The target is holo-[acyl-carrier-protein] synthase from Alkaliphilus metalliredigens.

Target sequence: MIKGIGIDIIEIERIARALEKNPRFKERLFTLEENRGFIEKGGHPASIAGVFAAKEAVVKALGTGISNMKWKDIEVLKDSAGKPYIKLHNNALEIAYSKNINEIFISISHSKENAVAQAIAT

Starting nanobody, numbered sequentially along the chain: ELQLVESGGGLVQAGGSLTVSCAASGFDLEDYYMHWSRQAPGKERELVATIDVFDDIGYADTVKGRFTISRDNAKNTLYLQMNSLKPEDTAMYYCARSWFPGSEYKYWGQGTQVTVSG

Backbone model:
Amino acid sequence: MIKGIGIDIIEIERIARALEKNPRFKERLFTLEENRGFIEKGGHPASIAGVFAAKEAVVKALGTGISNMKWKDIEVLKDSAGKPYIKLHNNALEIAYSKNINEIFISISHSKENAVAQAIAT
Amino acid sequence: ELQLVESGGGLVQAGGSLTVSCAASGFDLEDYYMHWSRQAPGKERELVATIDVFDDIGYADTVKGRFTISRDNAKNTLYLQMNSLKPEDTAMYYCARSWFPGSEYKYWGQGTQVTVSG
Repeated sequence: MIKGIGIDIIEIERIARALEKNPRFKERLFTLEENRGFIEKGGHPASIAGVFAAKEAVVKALGTGISNMKWKDIEVLKDSAGKPYIKLHNNALEIAYSKNINEIFISISHSKENAVAQAIAT
Repeated sequence: ELQLVESGGGLVQAGGSLTVSCAASGFDLEDYYMHWSRQAPGKERELVATIDVFDDIGYADTVKGRFTISRDNAKNTLYLQMNSLKPEDTAMYYCARSWFPGSEYKYWGQGTQVTVSG
């Protein structure tokens, strides 16, 4: 049964500008494993924007704005087939437990200008 | 413990300038969607200025060109520089934190009063 749903859209150019303007942007918001994945895919802003949108979609699916979650507490990883999946840590994991959320499914897509992600918490 | 503490309000004459500040503790304000809102007596609270995790800034039309939002990450403090103040800018000014624009789940400070005379 669905316990939450979230969707997010982000302009890829906003990510590109953030990367140029703020060299620690990737370091602050993404885990080492996420950043390693970006490098393997050529560092394209579209890929980074997709992961950011997925994190935002997960926050919306958890239904919280008051919690003290950190961006790295929502980790977007890829399985051996390249399919994205979510791993929760720390406060994000505790929120999921308190809401009886066992699994969060995501999907990520992008066009030339925008990245979109959807999250479904079950 | 999360805290937002506004300060710097006061009485200022029309056409004058004032800077209000918001000290954050218990979290790093650069990781959140931060904003200033204001509430005049008998009116609803209205959004004044925003800054997000990308450092993208937004302003209400009524303050555009006169107000400047900024952030000092080292001091964990949010600022609102207000120039060319008008009597209609008189309000209680609040800083707030949320995860994303339009969230109903905002964390608010206590507010600081700005009064513009003349």

All structures and outcomes here are computed, and none has been checked by experiment.

As a result of E30D/D31T/F100V, predicted affinity falls below that of the starting design, which remains the baseline. In CDR1, Asp30 keeps the salt bridge to the target's Arg28, but Thr31 loses its own, along with its packing on the target's Trp71. In CDR3, Val100 still meets the target's Lys60 and adds Glu56. Removing a carboxylate beside arginine may be the cost, though the replacements cannot be separated.

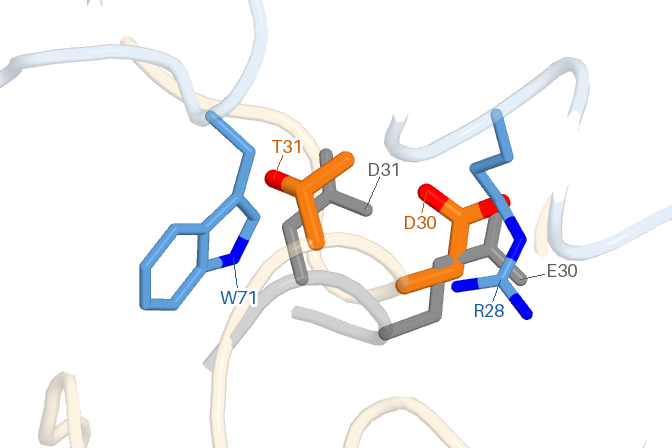
D31T and E30D beside the target's Arg28 and Trp71, with old side chains gray, new ones orange and target residues blue. Throughout, dashed lines are the polar contacts of just the one model drawn; the description keeps to bonds found in a majority of the models.

With V53L in place, the modelled binder engages the target better, and this mutant becomes the baseline. Leu53 in CDR2 rests against the target's Phe52 as valine did. Elsewhere, the binder's Asp55 pairs with the target's Lys21, while some contacts with the target's Gly65 to Asn68 loop disappear. These changes do not clearly explain the gain.

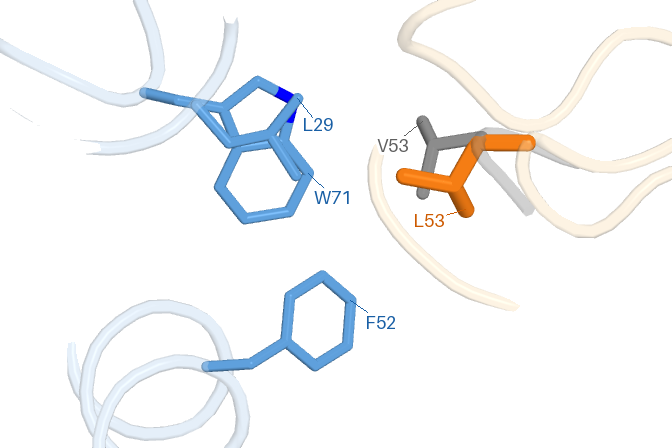
V53L with the target's Leu29, Phe52 and Trp71.

Adding D31T/Y32H/W99S should make binding weaker, so the baseline stands. Trp99 in CDR3 lies across the target's Val59, Met69, Lys70 and Trp71. Serine leaves this largely hydrophobic patch for Gly65 and the backbone of Ile66, a residue that the binder's His32 also meets. Thr31 again forfeits the salt bridge to the target's Arg28, and either loss could contribute.

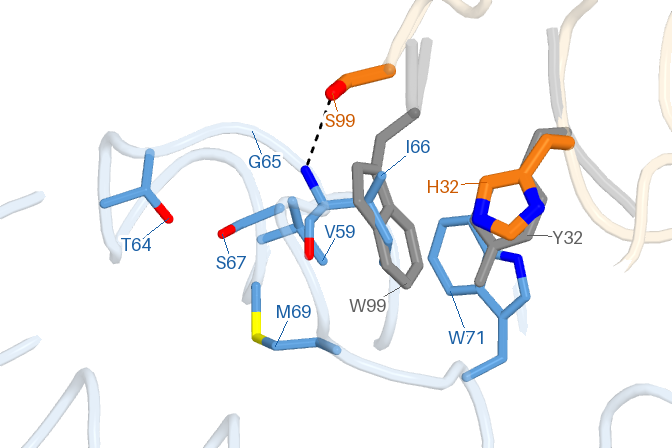
W99S and Y32H with target residues including Val59, Ile66, Met69 and Trp71.

Predicted binding by G26L/Y32R/W99M resembles that of the baseline, and the mutant is set aside. Met99 keeps contact with the target's Val59 and Trp71, Arg32 hydrogen-bonds to the backbone of its Met69, and Leu26 only grazes its Asn68. A long nonpolar side chain may stand in for tryptophan, although the CDR1 replacements could be masking a loss.

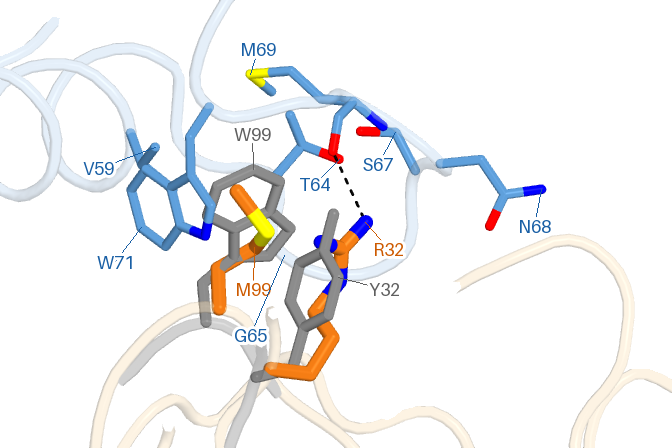
W99M and Y32R with target residues including Val59, Gly65, Met69 and Trp71.

With Y32I, the binder likely ranks alongside the baseline, which is retained. Tyr32 only brushes the target's Met69, Lys70 and Trp71, and isoleucine makes no lasting contact. The ring apparently contributes little in this background.

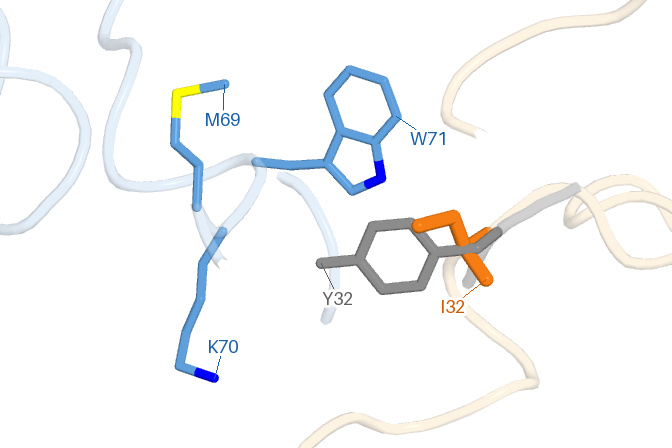
Y32I with the target's Met69, Lys70 and Trp71.

Our calculations indicate that W99K disfavors complex formation, so tryptophan stays. Lys99 still lies against the target's Val59 and Trp71, but exchanges packing on Met69 and Lys70 for a hydrogen bond to the Met69 backbone. That bond probably cannot repay the loss of a broad ring and the placing of a charge on a hydrophobic patch.

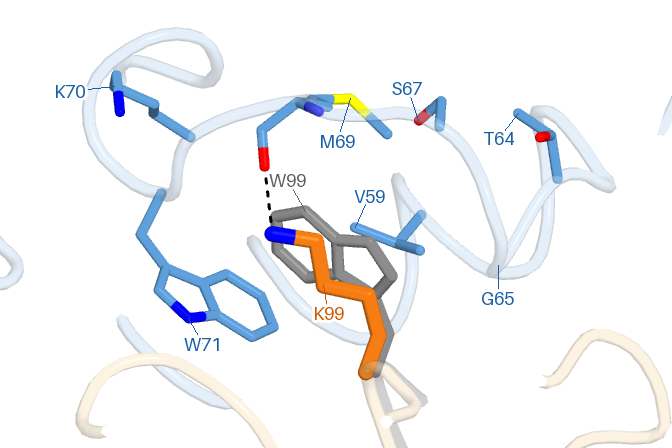
W99K with target residues including Val59, Met69, Lys70 and Trp71.

As a result of F54Y, computed affinity decreases, and the replacement is dropped. Phe54 in CDR2 nestles among the target's Ile10, Arg14, Ile15, Ala18 and Phe52, whereas tyrosine keeps only Arg14 and Ile15. This mostly nonpolar pocket seems to have no place for a hydroxyl, which needs both room and a hydrogen-bond partner.

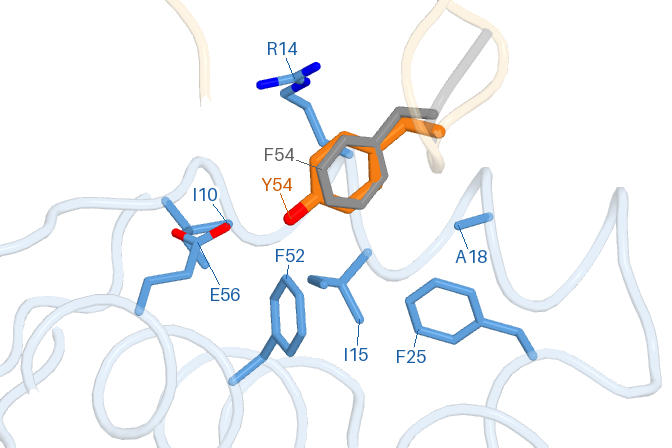
F54Y with target residues including Ile10, Arg14, Ile15, Ala18 and Phe52.

With Y32F/D55I/K106T in place, the target is predicted to be engaged about as well as by the baseline, and nothing is carried forward. Ile55 in CDR2 leans on the target's Lys21 where aspartate formed a salt bridge, and the binder's Asp28 now pairs with the target's Arg28. Phe32 and Thr106 merely skim the target's Met69 and Ile66, respectively. The Lys21 bridge looks dispensable, or at least easily compensated.

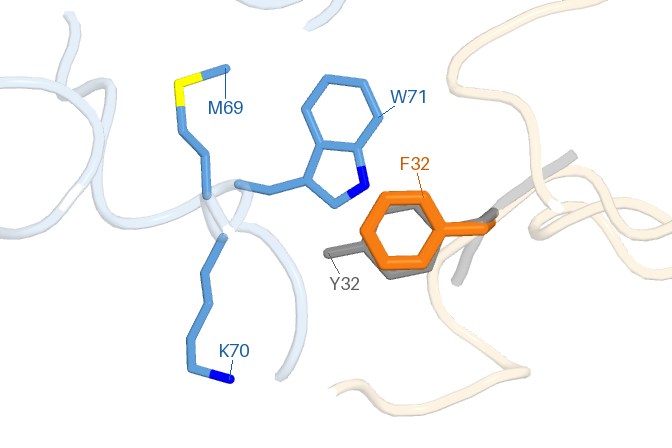
Y32F with the target's Met69, Lys70 and Trp71.

Adding W99V to the binder should weaken binding, leaving the baseline unchanged. Val99 reaches the target's Val59 and Trp71 but no longer its Met69 or Lys70. Hydrophobicity alone appears insufficient here, since a short, branched side chain cannot span the patch.

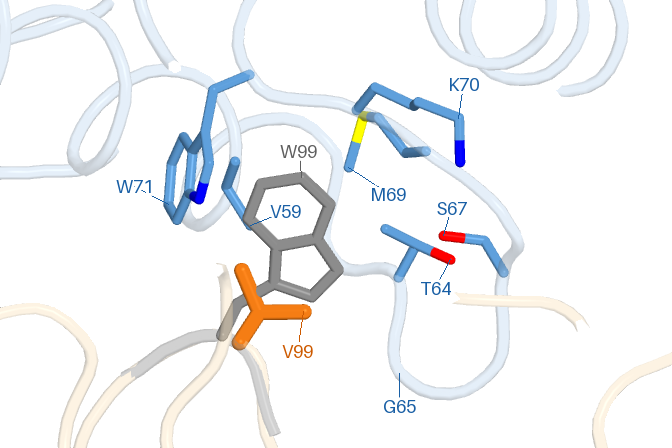
W99V with target residues including Val59, Met69, Lys70 and Trp71.

Modelled binding by the F100K mutant trails that of the baseline, so phenylalanine is kept. Phe100 sits against the target's Val59 and Lys60. Lysine gives up that packing to form salt bridges with the target's Asp8 and Glu56, bringing its charge close to Lys60. Repulsion and lost nonpolar contact plausibly outweigh the new ion pairs.

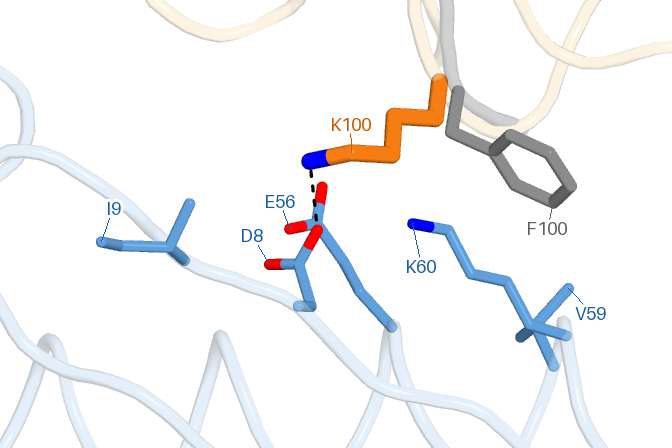
F100K with target residues including Asp8, Glu56, Val59 and Lys60.

With D55L/W99P/Y105F, the binder likely ranks below the baseline, and the mutant is discarded. Pro99 touches the target's Val59 and Ile66 but abandons Met69, Lys70 and Trp71. Leu55 trades the salt bridge with the target's Lys21 for packing, and Phe105 in CDR3 spreads along the target's Gly63 to Gly65. Given the valine result, position 99 is the natural suspect, though it is not isolated here.

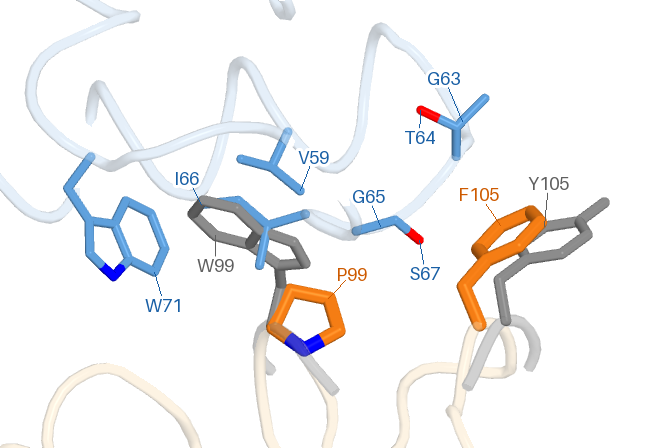
W99P and Y105F with the target's Val59, Gly63 to Ser67, and Trp71.

Our calculations indicate that W99Y favors complex formation, and it joins V53L in the baseline. Tyr99 preserves packing on the target's Val59, Met69 and Trp71 and adds hydrogen bonds to the backbone of Ser67 and Met69. Tyrosine seems to suit both features of this site, offering a ring to the hydrophobic patch and a hydroxyl to the adjoining loop. The binder's Asp56 also pairs with the target's Arg17, but that bridge appears in several poorer mutants too.

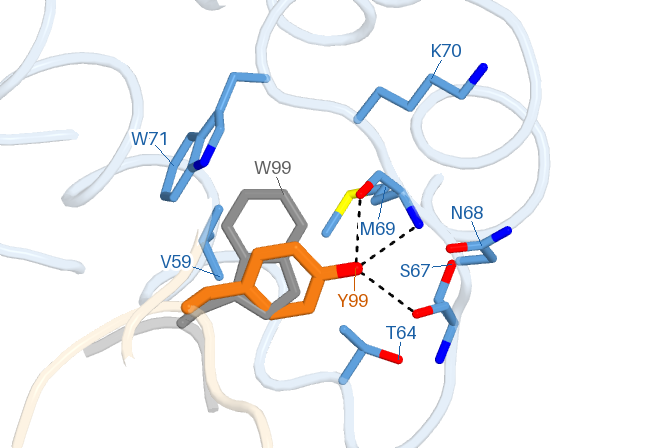
W99Y with target residues including Val59, Ser67, Met69 and Trp71.

As a result of D31F/F54I/D55Y, predicted affinity drops sharply, and the baseline stands. The nanobody shifts on the target. Phe31 settles against the target's Asn22, Arg24, Phe25 and Arg28, losing the backbone hydrogen bond to Trp71, and the salt bridges to Arg28 from binder positions 30 and 31 vanish. Ile54 stays in the target's pocket but loses Ile15, while Tyr55 bonds through its backbone to the target's Arg14. Disrupting CDR1 and CDR2 together may unseat the binder, but no single replacement can be blamed.

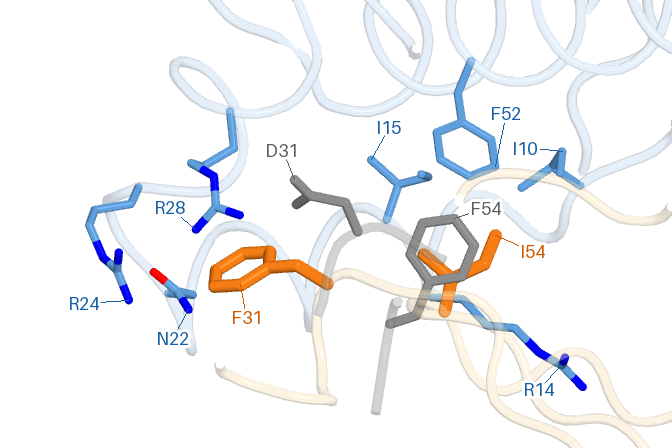
F54I and D31F with target residues including Ile10, Arg14, Asn22, Arg28 and Phe52.

With L53P/G58N/Y105N in place, the target is expected to be engaged better than by the baseline, and all three are carried forward. Pro53 leaves the target's Phe52, keeps Leu29 and makes a backbone hydrogen bond to Arg28. Asn58 has no persistent partner, and Asn105 retains only the target's Gly65. Meanwhile, the binder's Tyr33 gains a hydrogen bond to the target's Arg14 and packing on its Glu56, and the backbone of binder Glu30 bonds to Arg28, although binder Asp56 loses its bridge to Arg14. Proline might stiffen CDR2 in a useful shape, but the credit belongs to the set.

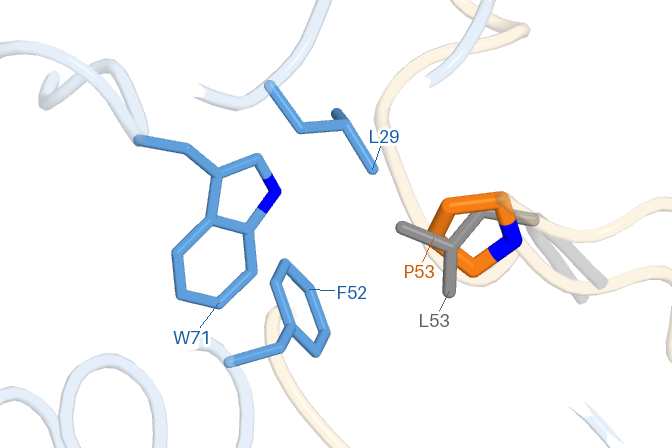
L53P with the target's Leu29, Phe52 and Trp71.

Adding F100Y should leave binding essentially unchanged, and it is not adopted. Tyr100 maintains the ring's contacts with the target's Val59 and Lys60 and also reaches Glu56. Unlike position 54, this site appears to accommodate a hydroxyl, though without evident benefit.

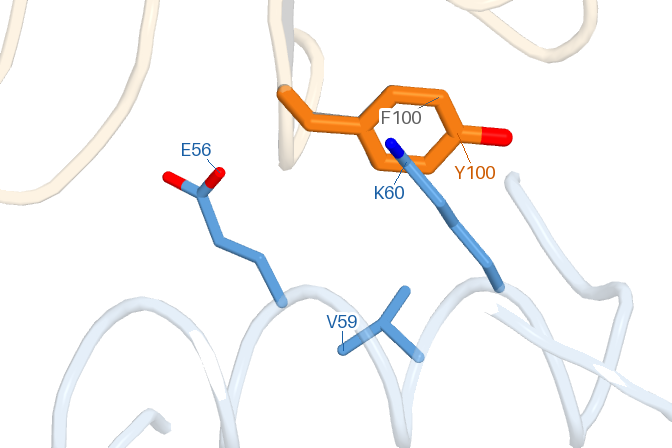
F100Y with the target's Glu56, Val59 and Lys60.

Computed binding by G26D/Y99F/F100R falls far behind that of the baseline, so none of these is kept. Phe99 still covers the hydrophobic patch but loses the hydrogen bonds to the target's Ser67 and Met69. Arg100 leaves the target's Val59 and puts positive charge beside Lys60, much as lysine did, and the binder's Tyr33 loses its recently gained contacts. A new salt bridge from Asp26 to the target's Lys70 evidently does not compensate. Both CDR3 replacements are plausible causes, in unknown proportion.

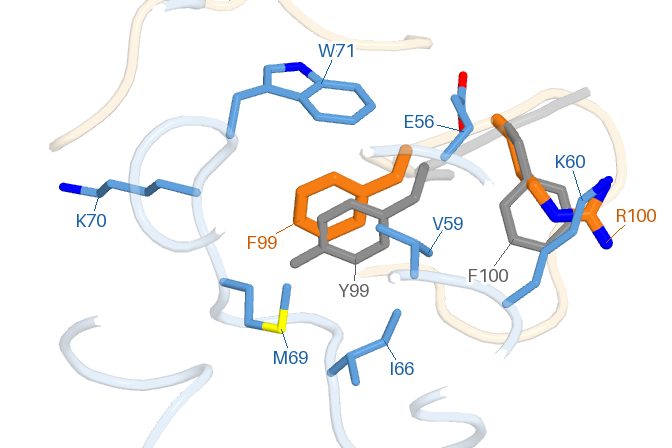
Y99F and F100R with target residues including Val59, Lys60, Met69 and Trp71.

The best design overall carries V53P/G58N/W99Y/Y105N relative to the start. It is predicted to bind far better than the starting nanobody, and its interface is modelled with confidence.

Final sequence: ELQLVESGGGLVQAGGSLTVSCAASGFDLEDYYMHWSRQAPGKERELVATIDPFDDINYADTVKGRFTISRDNAKNTLYLQMNSLKPEDTAMYYCARSYFPGSENKYWGQGTQVTVSG

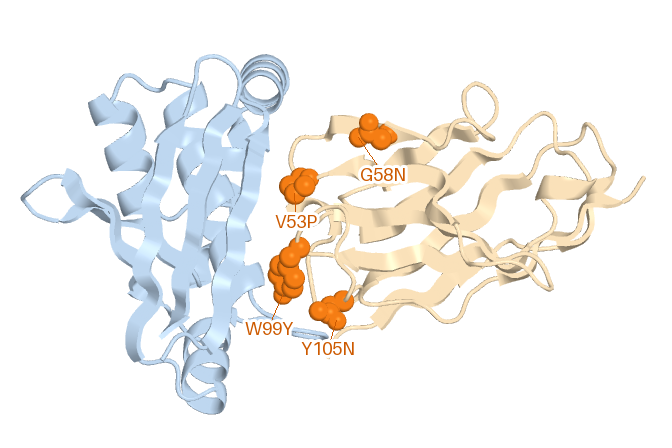
The whole final complex, with the target pale blue, the binder pale orange and side chains that differ from the start as orange spheres.

For this target, the predictions favor aromatic side chains at binder positions 54, 99 and 100. Position 54 prefers phenylalanine, without a hydroxyl, in the pocket around the target's Ile15 and Phe52. Position 99 does best with tyrosine, which covers the target's Val59, Met69 and Trp71 while bonding to the loop backbone. Position 100 accepts phenylalanine or tyrosine against the target's Val59 and Lys60.

Around these rings, the favored design keeps acidic Glu30 and Asp31 facing the target's Arg28, with Asp52 and Asp56 facing its Arg14 and Arg17, and Tyr33 bonding to its Arg14 and Glu56. The binder's Pro53, Asn58 and Asn105 are favored as a group, while positions 32 and 55 appear more forgiving. The predictions argue against short or positively charged side chains at 99, positive charge at 100 and, less certainly because it is only tried in combination, removing the carboxylate at 31.